# Fitting a minibinder to a class-I glutamine amidotransferase

How can a small helical protein hold a surface that is partly oily and partly polar? The site here, on a class-I glutamine amidotransferase from Bacillota, is mostly helical and mixes aromatic and aliphatic side chains with amides and hydroxyls. A binder must cover the nonpolar groups while finding partners for the polar groups it shields from water.

Target sequence: MKKLLIIKTGTTFPSILKAHGDFEDFIMNQIEISPKDVHVSSVYKNESLPDLNQVSAIMITGSHSMVTDYENWSVHLSQWLTQLLYQPIPVLGICYGHQLLAQTFGGKADYNPKGIEIGTASIALTEAGEKDSLLGVLPKTFLGHVVHSQSATMLPNHGQVLAQNEMDHHHSFFINKNIWGVQFHPEFNVDIMHSYIHQQEGFLTKKGYNLEKVYASVKEHGYGKLLLQRFMELT

Starting binder, 78 residues: NEEREKEEMAEEALVMFLRIYLQQMEHKAKKGDSKADIEKNFKVYIKSLKDFLKNIGLDFSDEEIKEMAEEVMEELER

The predicted pose of the binder on its target:
């Protein structure tokens, strides 16, 4: 039986790991899938990737690493991902994975010129997003938990922008009939989002962010869960 | 024509693969990585390129793949 492949590009903060698990646990909890139906490859630890004939869908996690550092495991992953042009396997890249997919297929990942987006953001679907088989499950304006300093600053030539906001004009995209990227974290809940803000308080204060406003932005919502469950229905 | 489309897709994927490699090499050069480290990474790259091409139905020898990569590298150094 084919499995969901979760490609880990990193691990969360130790305190979050202890309290909530890691990125694959956040994903599995949202979609309520049995661990036996999931294959996890920690590529940042140089774990191997399975043959695609054993895979029904791919999710690529976020990371505290930067795509622009061109670490060997990240470059290897990018090169491996290029074969997806020939495979009708649904792919969802989250945060780091979103940026990596954009750069892999001809776009560009780089530091967001508008700075760090963190908290719960309002995000709007484009016309293409409203008609999209995945993003179209969401209302025209929805909420997403965000924590990122980099973005997909350029999309591949044939990429469609599916969602955007003022902080990131390429908040979600679609390419090659089977590859989605989302900059927000559909796998996060409010507790995880609060913990991410907490772990970065010193950094945010140094960068001039108002912590009270950042914390106040955090809102409970079900849109991330809805998106991830919809992605599994497309497989 | 299905064979022509497959070849065009393979060429597009190959260009993306090589672009990724060259971006990494440019980054390593900016960081001041040694020539020995760059050459070691090149060997890993050749193996990856061979595996990629085989997965899309193109079976090249190690020498052919090395020549392709070296030609791209030489053109960029000009």
């Amino acid at each position: 039986m084919k499995k969901l492949l979760i490609i880990k590009t990193g691990t969360t903060f130790p305190s979050i790991l202890k309290a909530h698990g890691d990125f694959e646990d956040f994903i599995m909890n949202q979609i309520e899938i049995s661990p036996k139906d999931v294959h996890v490859s920690s590529v940042y630890k140089n774990e191997s990737l399975p043959d695609l004939n054993q895979v029904s869908a791919i999710m690529i996690t976020g990371s505290h690493s930067m795509v622009t550092d061109y670490e060997n495991w990240s470059v290897h992953l990018s090169q491996w991902l290029t074969q997806l042009l020939y495979q009708p396997i649904p792919v969802l890249g989250i945060c780091y994975g979103h940026q990596l997919l954009a750069q892999t297929f001809g776009g560009k990942a780089d530091y967001n010129p508008k700075g760090i987006e963190i908290g719960t953001a309002s995000i709007a679907l484009t016309e293409a997003g409203e008609k999209d088989s995945l993003l179209g499950v969401l209302p025209k304006t929805f909420l997403g938990h965000v924590v990122h300093s980099q973005s997909a600053t350029m999309l591949p030539n044939h990429g469609q922008v599916l969602a955007q906001n003022e902080m990131d004009h390429h908040h979600s995209f679609f390419i090659n009939k089977n590859i989605w990227g989302v900059q927000f974290h559909p796998e996060f809940n409010v507790d995880i989002m609060h913990s991410y803000i907490h772990q970065q308080e010193g950094f945010l204060t140094k960068k001039g962010y108002n912590l009270e406003k950042v914390y106040a932005s955090v809102k409970e919502h079900g849109y991330g869960k809805l998106l991830l469950q919809r992605f599994m229905e497309l497989t | 024509n299905e064979e022509r489309e497959k070849e065009e897709m393979a060429e597009e994927a190959l260009v993306m693969f090589l672009r990724i490699y060259l971006q990494q090499m440019e980054h390593k050069a900016k960081k001041g990585d040694s020539k020995a480290d760059i050459e070691k990474n090149f060997k890993v790259y050749i193996k990856s390129l061979k595996d990629f091409l085989k997965n899309i139905g193109l079976d090249f020898s190690d020498e052919e793949i090395k020549e392709m990569a070296e030609e791209v590298m030489e053109e960029l150094e000009r």

All structures and binding changes described here are computed, not measured. Each variant is built on the current lead, the best design so far, and compared with it.

## 1. I20Y and I65V

I20Y with I65V is expected to weaken binding greatly. In the starting design, binder Ile20 rests against the target's Val75, Ser78, Gln79 and Thr104, while Ile65 makes no lasting contact. The variant yields no reliable bound structure, so contacts cannot explain the loss. Neither edit is kept.

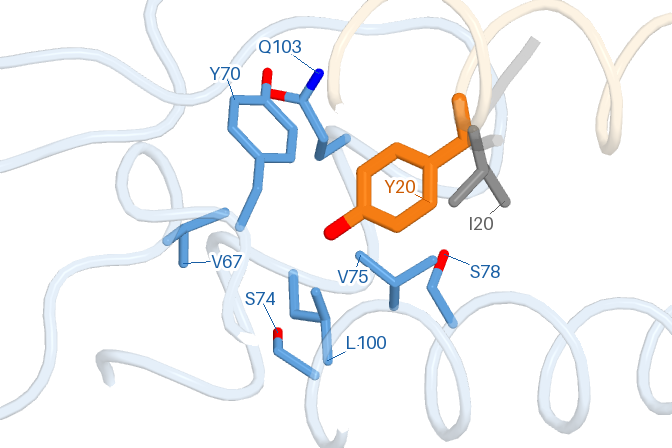
I20Y near target Tyr70, Val75, Ser78 and Gln103, with the old side chain gray, the new one orange and the target's residues blue. Throughout, dashed lines are the polar contacts of just the one model drawn; the description keeps to bonds found in a majority of the models.

## 2. M9Q and Y45D

With M9Q and Y45D, association with the target seems to hold. Binder Gln9 still lies against target Tyr86, though without the backbone hydrogen bond of Met9. Asp45 gives up only the tyrosine's faint contact with target Gln79, and binder Ile56 picks up target Gln83. These small changes may balance, and the lead stands.

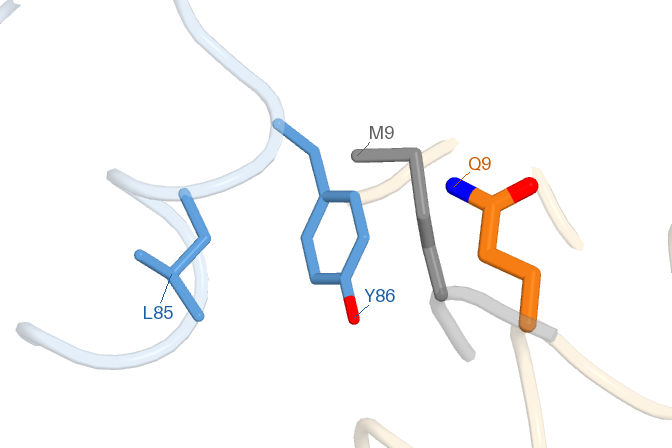
M9Q beside target Leu85 and Tyr86.

## 3. Q24V and H27N

According to the prediction, Q24V with H27N makes the binder far worse at holding the target. In the lead, binder Gln24 hydrogen-bonds to the target's Asn72 and Tyr70 backbone, and binder His27 to the target's Asp69 backbone. No dependable complex emerges for the variant. Valine's side chain cannot hydrogen-bond and asparagine is shorter than histidine, so a polar anchor is plausibly lost. Both edits are dropped.

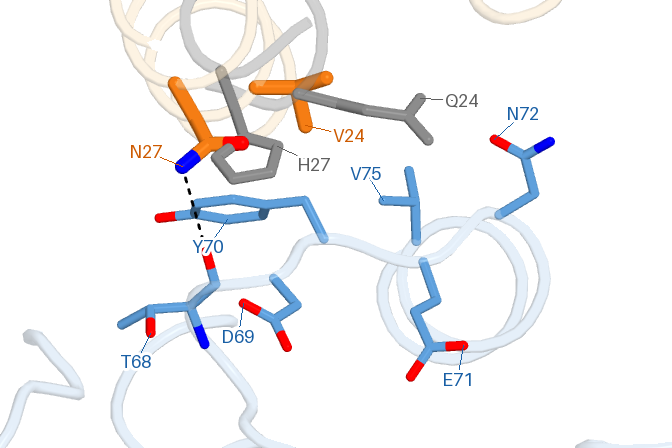
Q24V and H27N facing target Asp69, Tyr70, Asn72 and Val75.

## 4. M16F and K28T

Against the current lead, M16F with K28T is predicted to leave binding about unchanged. Binder Phe16 covers target Leu85 and Phe105 as methionine does, and also reaches Gly106. Thr28 loses a marginal contact with target Asn72, while binder Arg19 gains a hydrogen bond to the target's Gly107 backbone. The additions bring no evident benefit, and the lead stays.

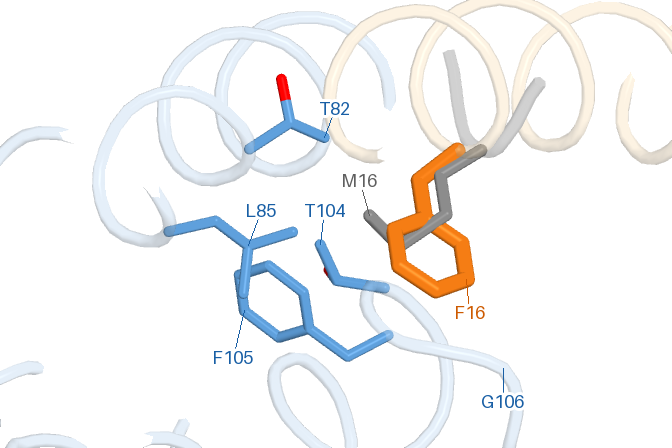
M16F near target Leu85, Phe105 and Gly106.

## 5. F17I and Q23G

The variant with F17I and Q23G should bind much more tightly than the current lead. Binder Ile17 keeps target Gln79 and adds Thr82, whereas Gly23 nearly abandons target Tyr70. Binder Ile20 now meets target Gln103, and binder Tyr21 leans on target Val75 and hydrogen-bonds to Gln79, although binder Ile56 leaves target Tyr86.

Smaller side chains may let the first helix settle better, but the edits' contributions cannot be separated. Both are carried forward in the new lead.

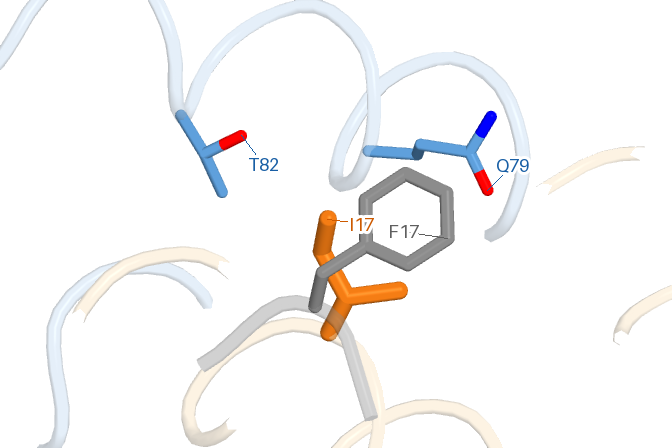
F17I beside target Gln79 and Thr82.

## 6. M9Y and I20N

Once M9Y and I20N are introduced, the binder is predicted to become weaker. Binder Tyr9 stays against target Tyr86 but lacks the backbone hydrogen bond. Asn20 trades isoleucine's packing with target Val75, Ser78 and Gln103 for a hydrogen bond to Ser78. That probably repays neither the lost nonpolar contact nor the cost of stripping water from an amide. The lead is retained.

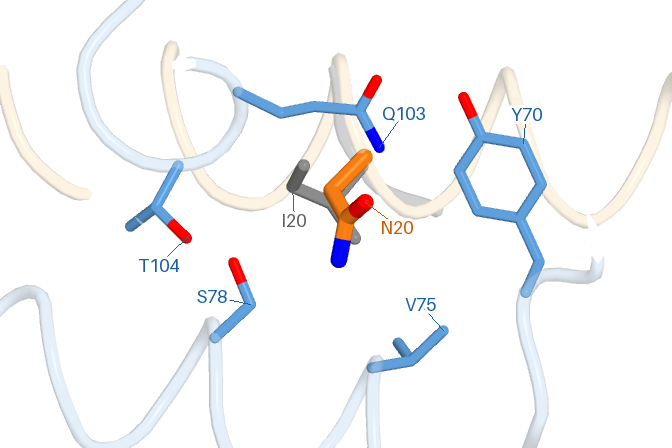
I20N among target Val75, Ser78 and Gln103.

## 7. M9L and M16L

M9L with M16L is expected to leave binding much as it is. Binder Leu9 loses the backbone hydrogen bond but touches target Leu85 as well as Tyr86. Leu16 keeps target Phe105 and releases Leu85. One nonpolar side chain seems to take over from another, and the lead does not change.

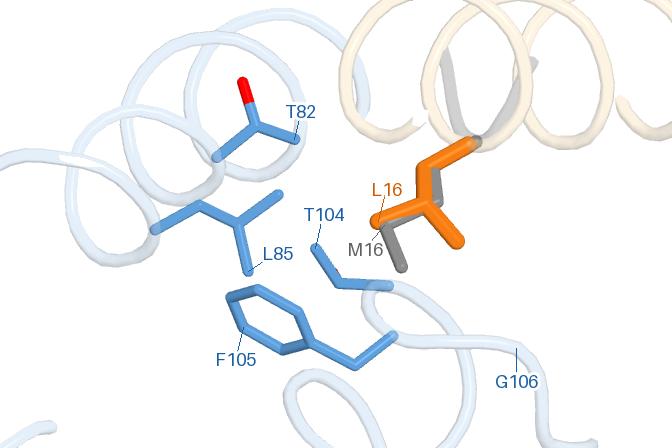
M16L near target Leu85 and Phe105.

## 8. M16Y and Q24H

With M16Y and Q24H, the modelled association deteriorates. Binder Tyr16 makes the same contacts as the tolerated Phe16, which directs suspicion to position 24. Binder His24 still touches target Tyr70, but loses Val75 and the hydrogen bonds to Asn72 and the Tyr70 backbone. Binder Tyr45 also loses its bond to target Asn72. Neither edit is adopted.

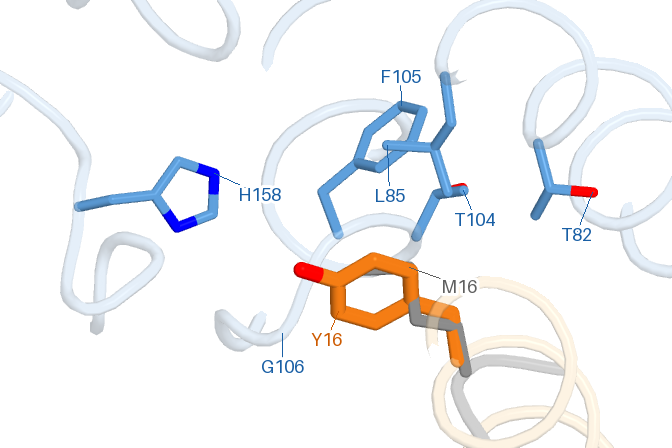
M16Y near target Leu85, Phe105 and Gly106.

## 9. M16F and N41H

According to the prediction, M16F with N41H makes the binder no better or worse at holding the target. Binder Phe16 again spans target Leu85, Phe105 and Gly106, and His41, like the asparagine it replaces, only grazes target Asn72. A ring at position 16 appears acceptable without being an advantage. The lead stands.

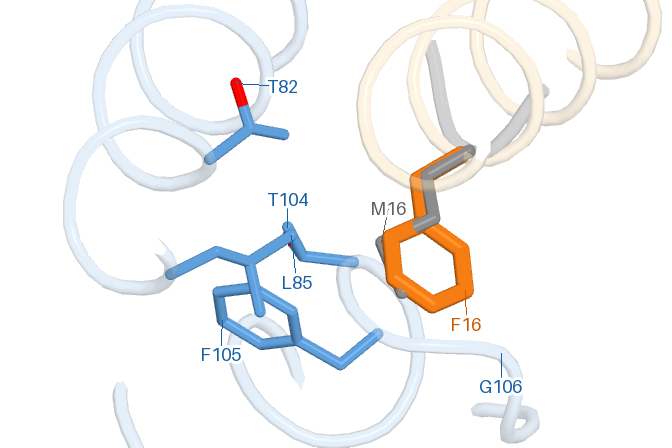
M16F alongside target Leu85, Phe105 and Gly106.

## 10. M16W and Y21S

Against the current lead, M16W with Y21S is predicted to give a far poorer binder. Binder Trp16 touches target Phe105 and Gly106 but not Leu85. Ser21 loses the tyrosine's contact with target Val75 and its hydrogen bond to Gln79. Serine is probably too short for that double role, though tryptophan's bulk may also contribute. Both edits are discarded.

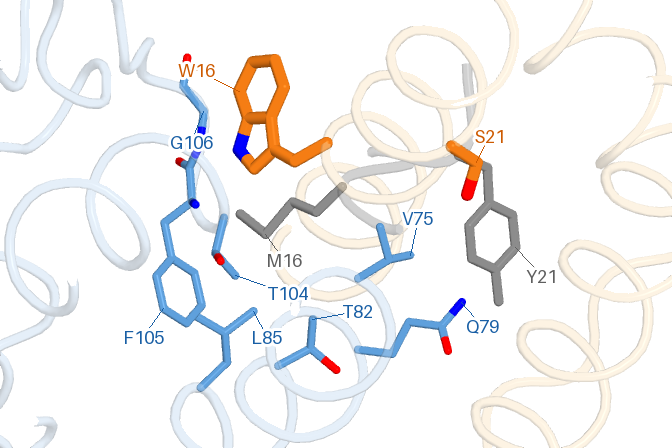
M16W and Y21S with target Val75, Gln79, Leu85, Phe105 and Gly106.

## 11. A13I and M16L

The variant with A13I and M16L should bind more tightly than the current lead. Binder Ala13 hardly reaches target Thr82 and Tyr86, whereas Ile13 sits against both. Leu16 keeps target Leu85 and Phe105 and adds Thr82. Binder Glu12 gains a hydrogen bond to target Tyr86, and binder Ile56 meets target Gln83.

The branched side chains probably fill spare room around Thr82. M16L brought no predicted gain in variant 7, which hints at A13I, but they may act together. Both enter the new lead.

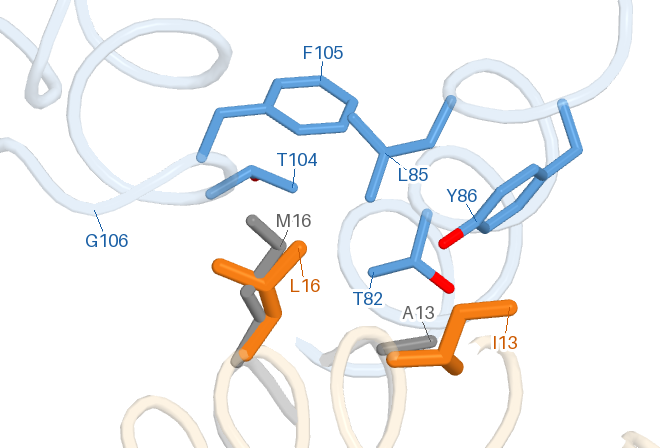
A13I and M16L around target Thr82, Leu85, Tyr86 and Phe105.

## 12. I20Y and S48N

Once I20Y and S48N are introduced, the binder is predicted to be neither tighter nor weaker. Binder Tyr20 keeps isoleucine's partners and adds target Tyr70, Leu100 and Thr104, while Asn48 loses a faint contact with target Gln79. Wider contact need not improve the prediction, so the lead stays. The contrast with variant 1 may reflect the intervening edits or the different companion edit.

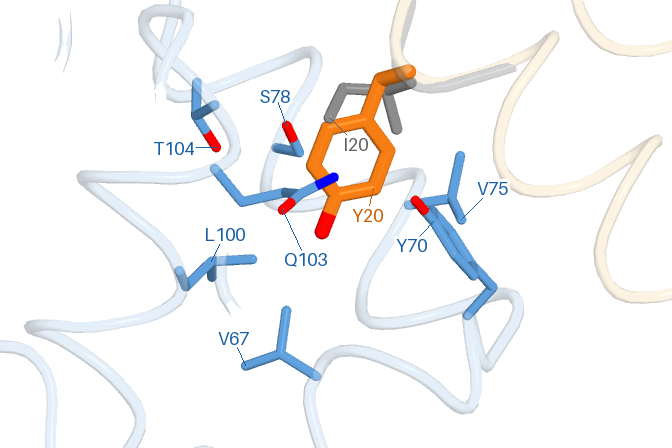
I20Y among target Tyr70, Val75, Ser78, Leu100, Gln103 and Thr104.

## 13. I20Y and I56N

I20Y with I56N is expected to weaken binding. Binder Tyr20 makes the same contacts as in variant 12, so I56N is the likelier cause. Binder Ile56 lies against target Gln83, whereas Asn56 merely brushes Gln83 and Gln87. Even a polar target residue can offer carbon atoms that suit a nonpolar neighbor. Neither edit is kept.

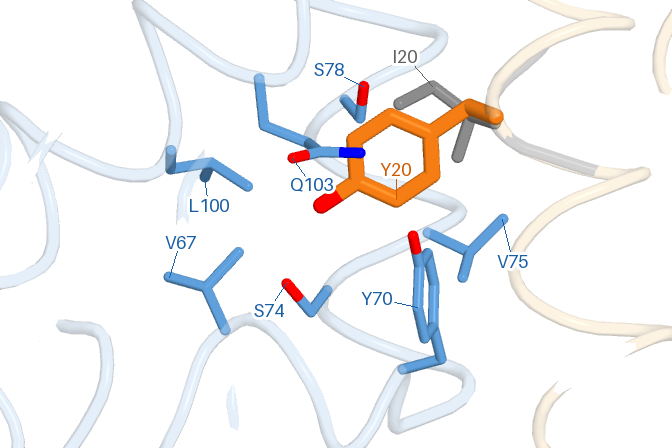
I20Y near target Tyr70, Val75, Ser78, Leu100 and Gln103.

## 14. Q24H and F52M

With Q24H and F52M, the modelled association deteriorates sharply. Binder His24 touches target Tyr70 and Val75 but again lacks glutamine's hydrogen bonds. Binder Phe52 spans target Gln79, Trp80 and Gln83, while Met52 reaches only Gln79. Binder Ile13 and Ile20 also lose contacts, suggesting a wider loosening that neither edit can be blamed for alone. The lead is retained.

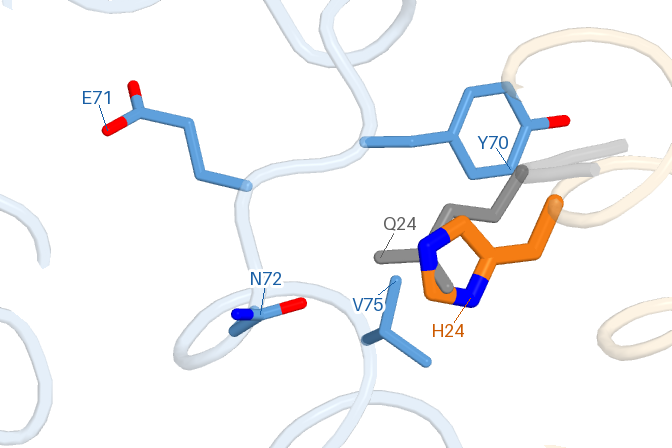
Q24H facing target Tyr70, Asn72 and Val75.

## 15. E8F and R19N

According to the prediction, E8F with R19N leaves the binder's hold about the same. Binder Phe8, like glutamate, only skims target Tyr86. Asn19 gives up arginine's contact and backbone hydrogen bond with target Gly106. That bond may be worth little, or a new contact between binder Glu12 and target Leu85 may offset it. The lead stands.

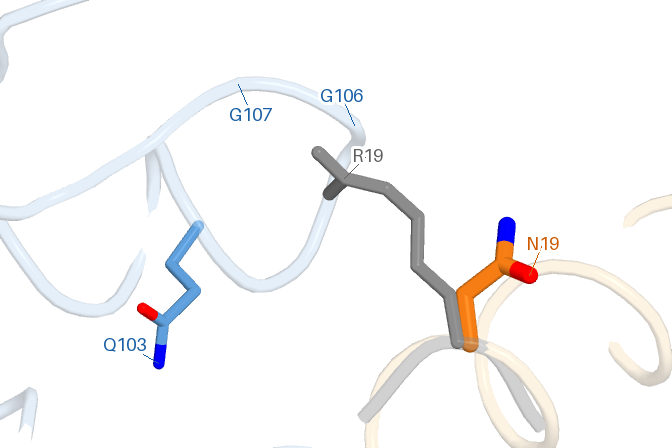
R19N near target Gln103, Gly106 and Gly107.

## 16. I17S and Q24Y

Against the current lead, I17S with Q24Y is predicted to give a poorer binder. Binder Ser17 scarcely reaches target Gln79 and Thr82. Tyr24 keeps the hydrogen bond to target Asn72 but not the one to the Tyr70 backbone. Binder Tyr21 also loses target Val75 and Gln79, and binder Leu16 loses target Leu85. Either edit could unsettle the helix, and both are dropped.

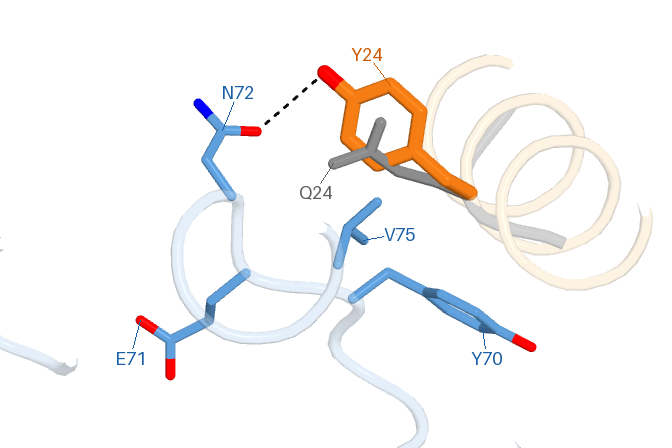
Q24Y facing target Tyr70, Asn72 and Val75.

## What this target wants from a binder

The best design is variant 11, which carries A13I, M16L, F17I and Q23G. It is predicted to bind far better than the starting design, with a confidently modelled interface.

Final binder: NEEREKEEMAEEILVLILRIYLGQMEHKAKKGDSKADIEKNFKVYIKSLKDFLKNIGLDFSDEEIKEMAEEVMEELER

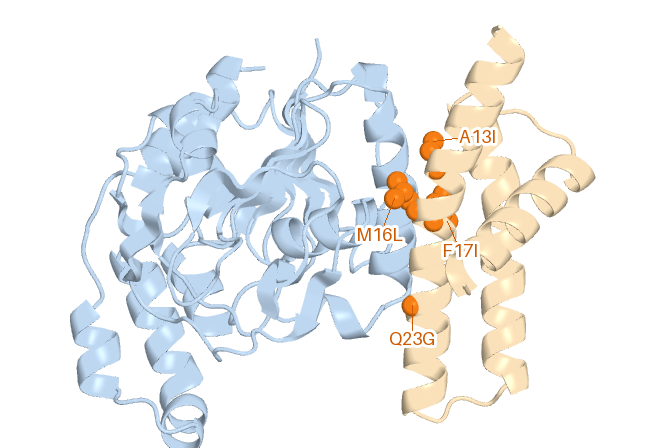
The final complex, with the target pale blue, the binder pale orange and the side chains that differ from the start as orange spheres.

Because the edits come in pairs, preferences at single positions are inferences. The predictions favor medium-sized nonpolar side chains on the binder's first helix: Ile13, Leu16 and Ile17 around target Thr82, and Ile20 against target Val75 and Ser78. Position 20 can accommodate tyrosine in the improved design, without predicted gain. The small Gly23 accompanies Ile17 in the largest predicted improvement.

They also favor polar groups with the right reach: binder Tyr21 for target Gln79, binder Gln24 for target Asn72 and the Tyr70 backbone, and binder His27 for the target backbone at Thr68 and Asp69. On the second helix, aromatic Phe52 and aliphatic Ile56 cover the area around target Gln83.

Binder positions 8, 9 and 19 appear more forgiving. The predictions argue against small polar residues at 17, 20, 21 and 56, and against replacing Gln24, since every variant that does so is computed to bind less well.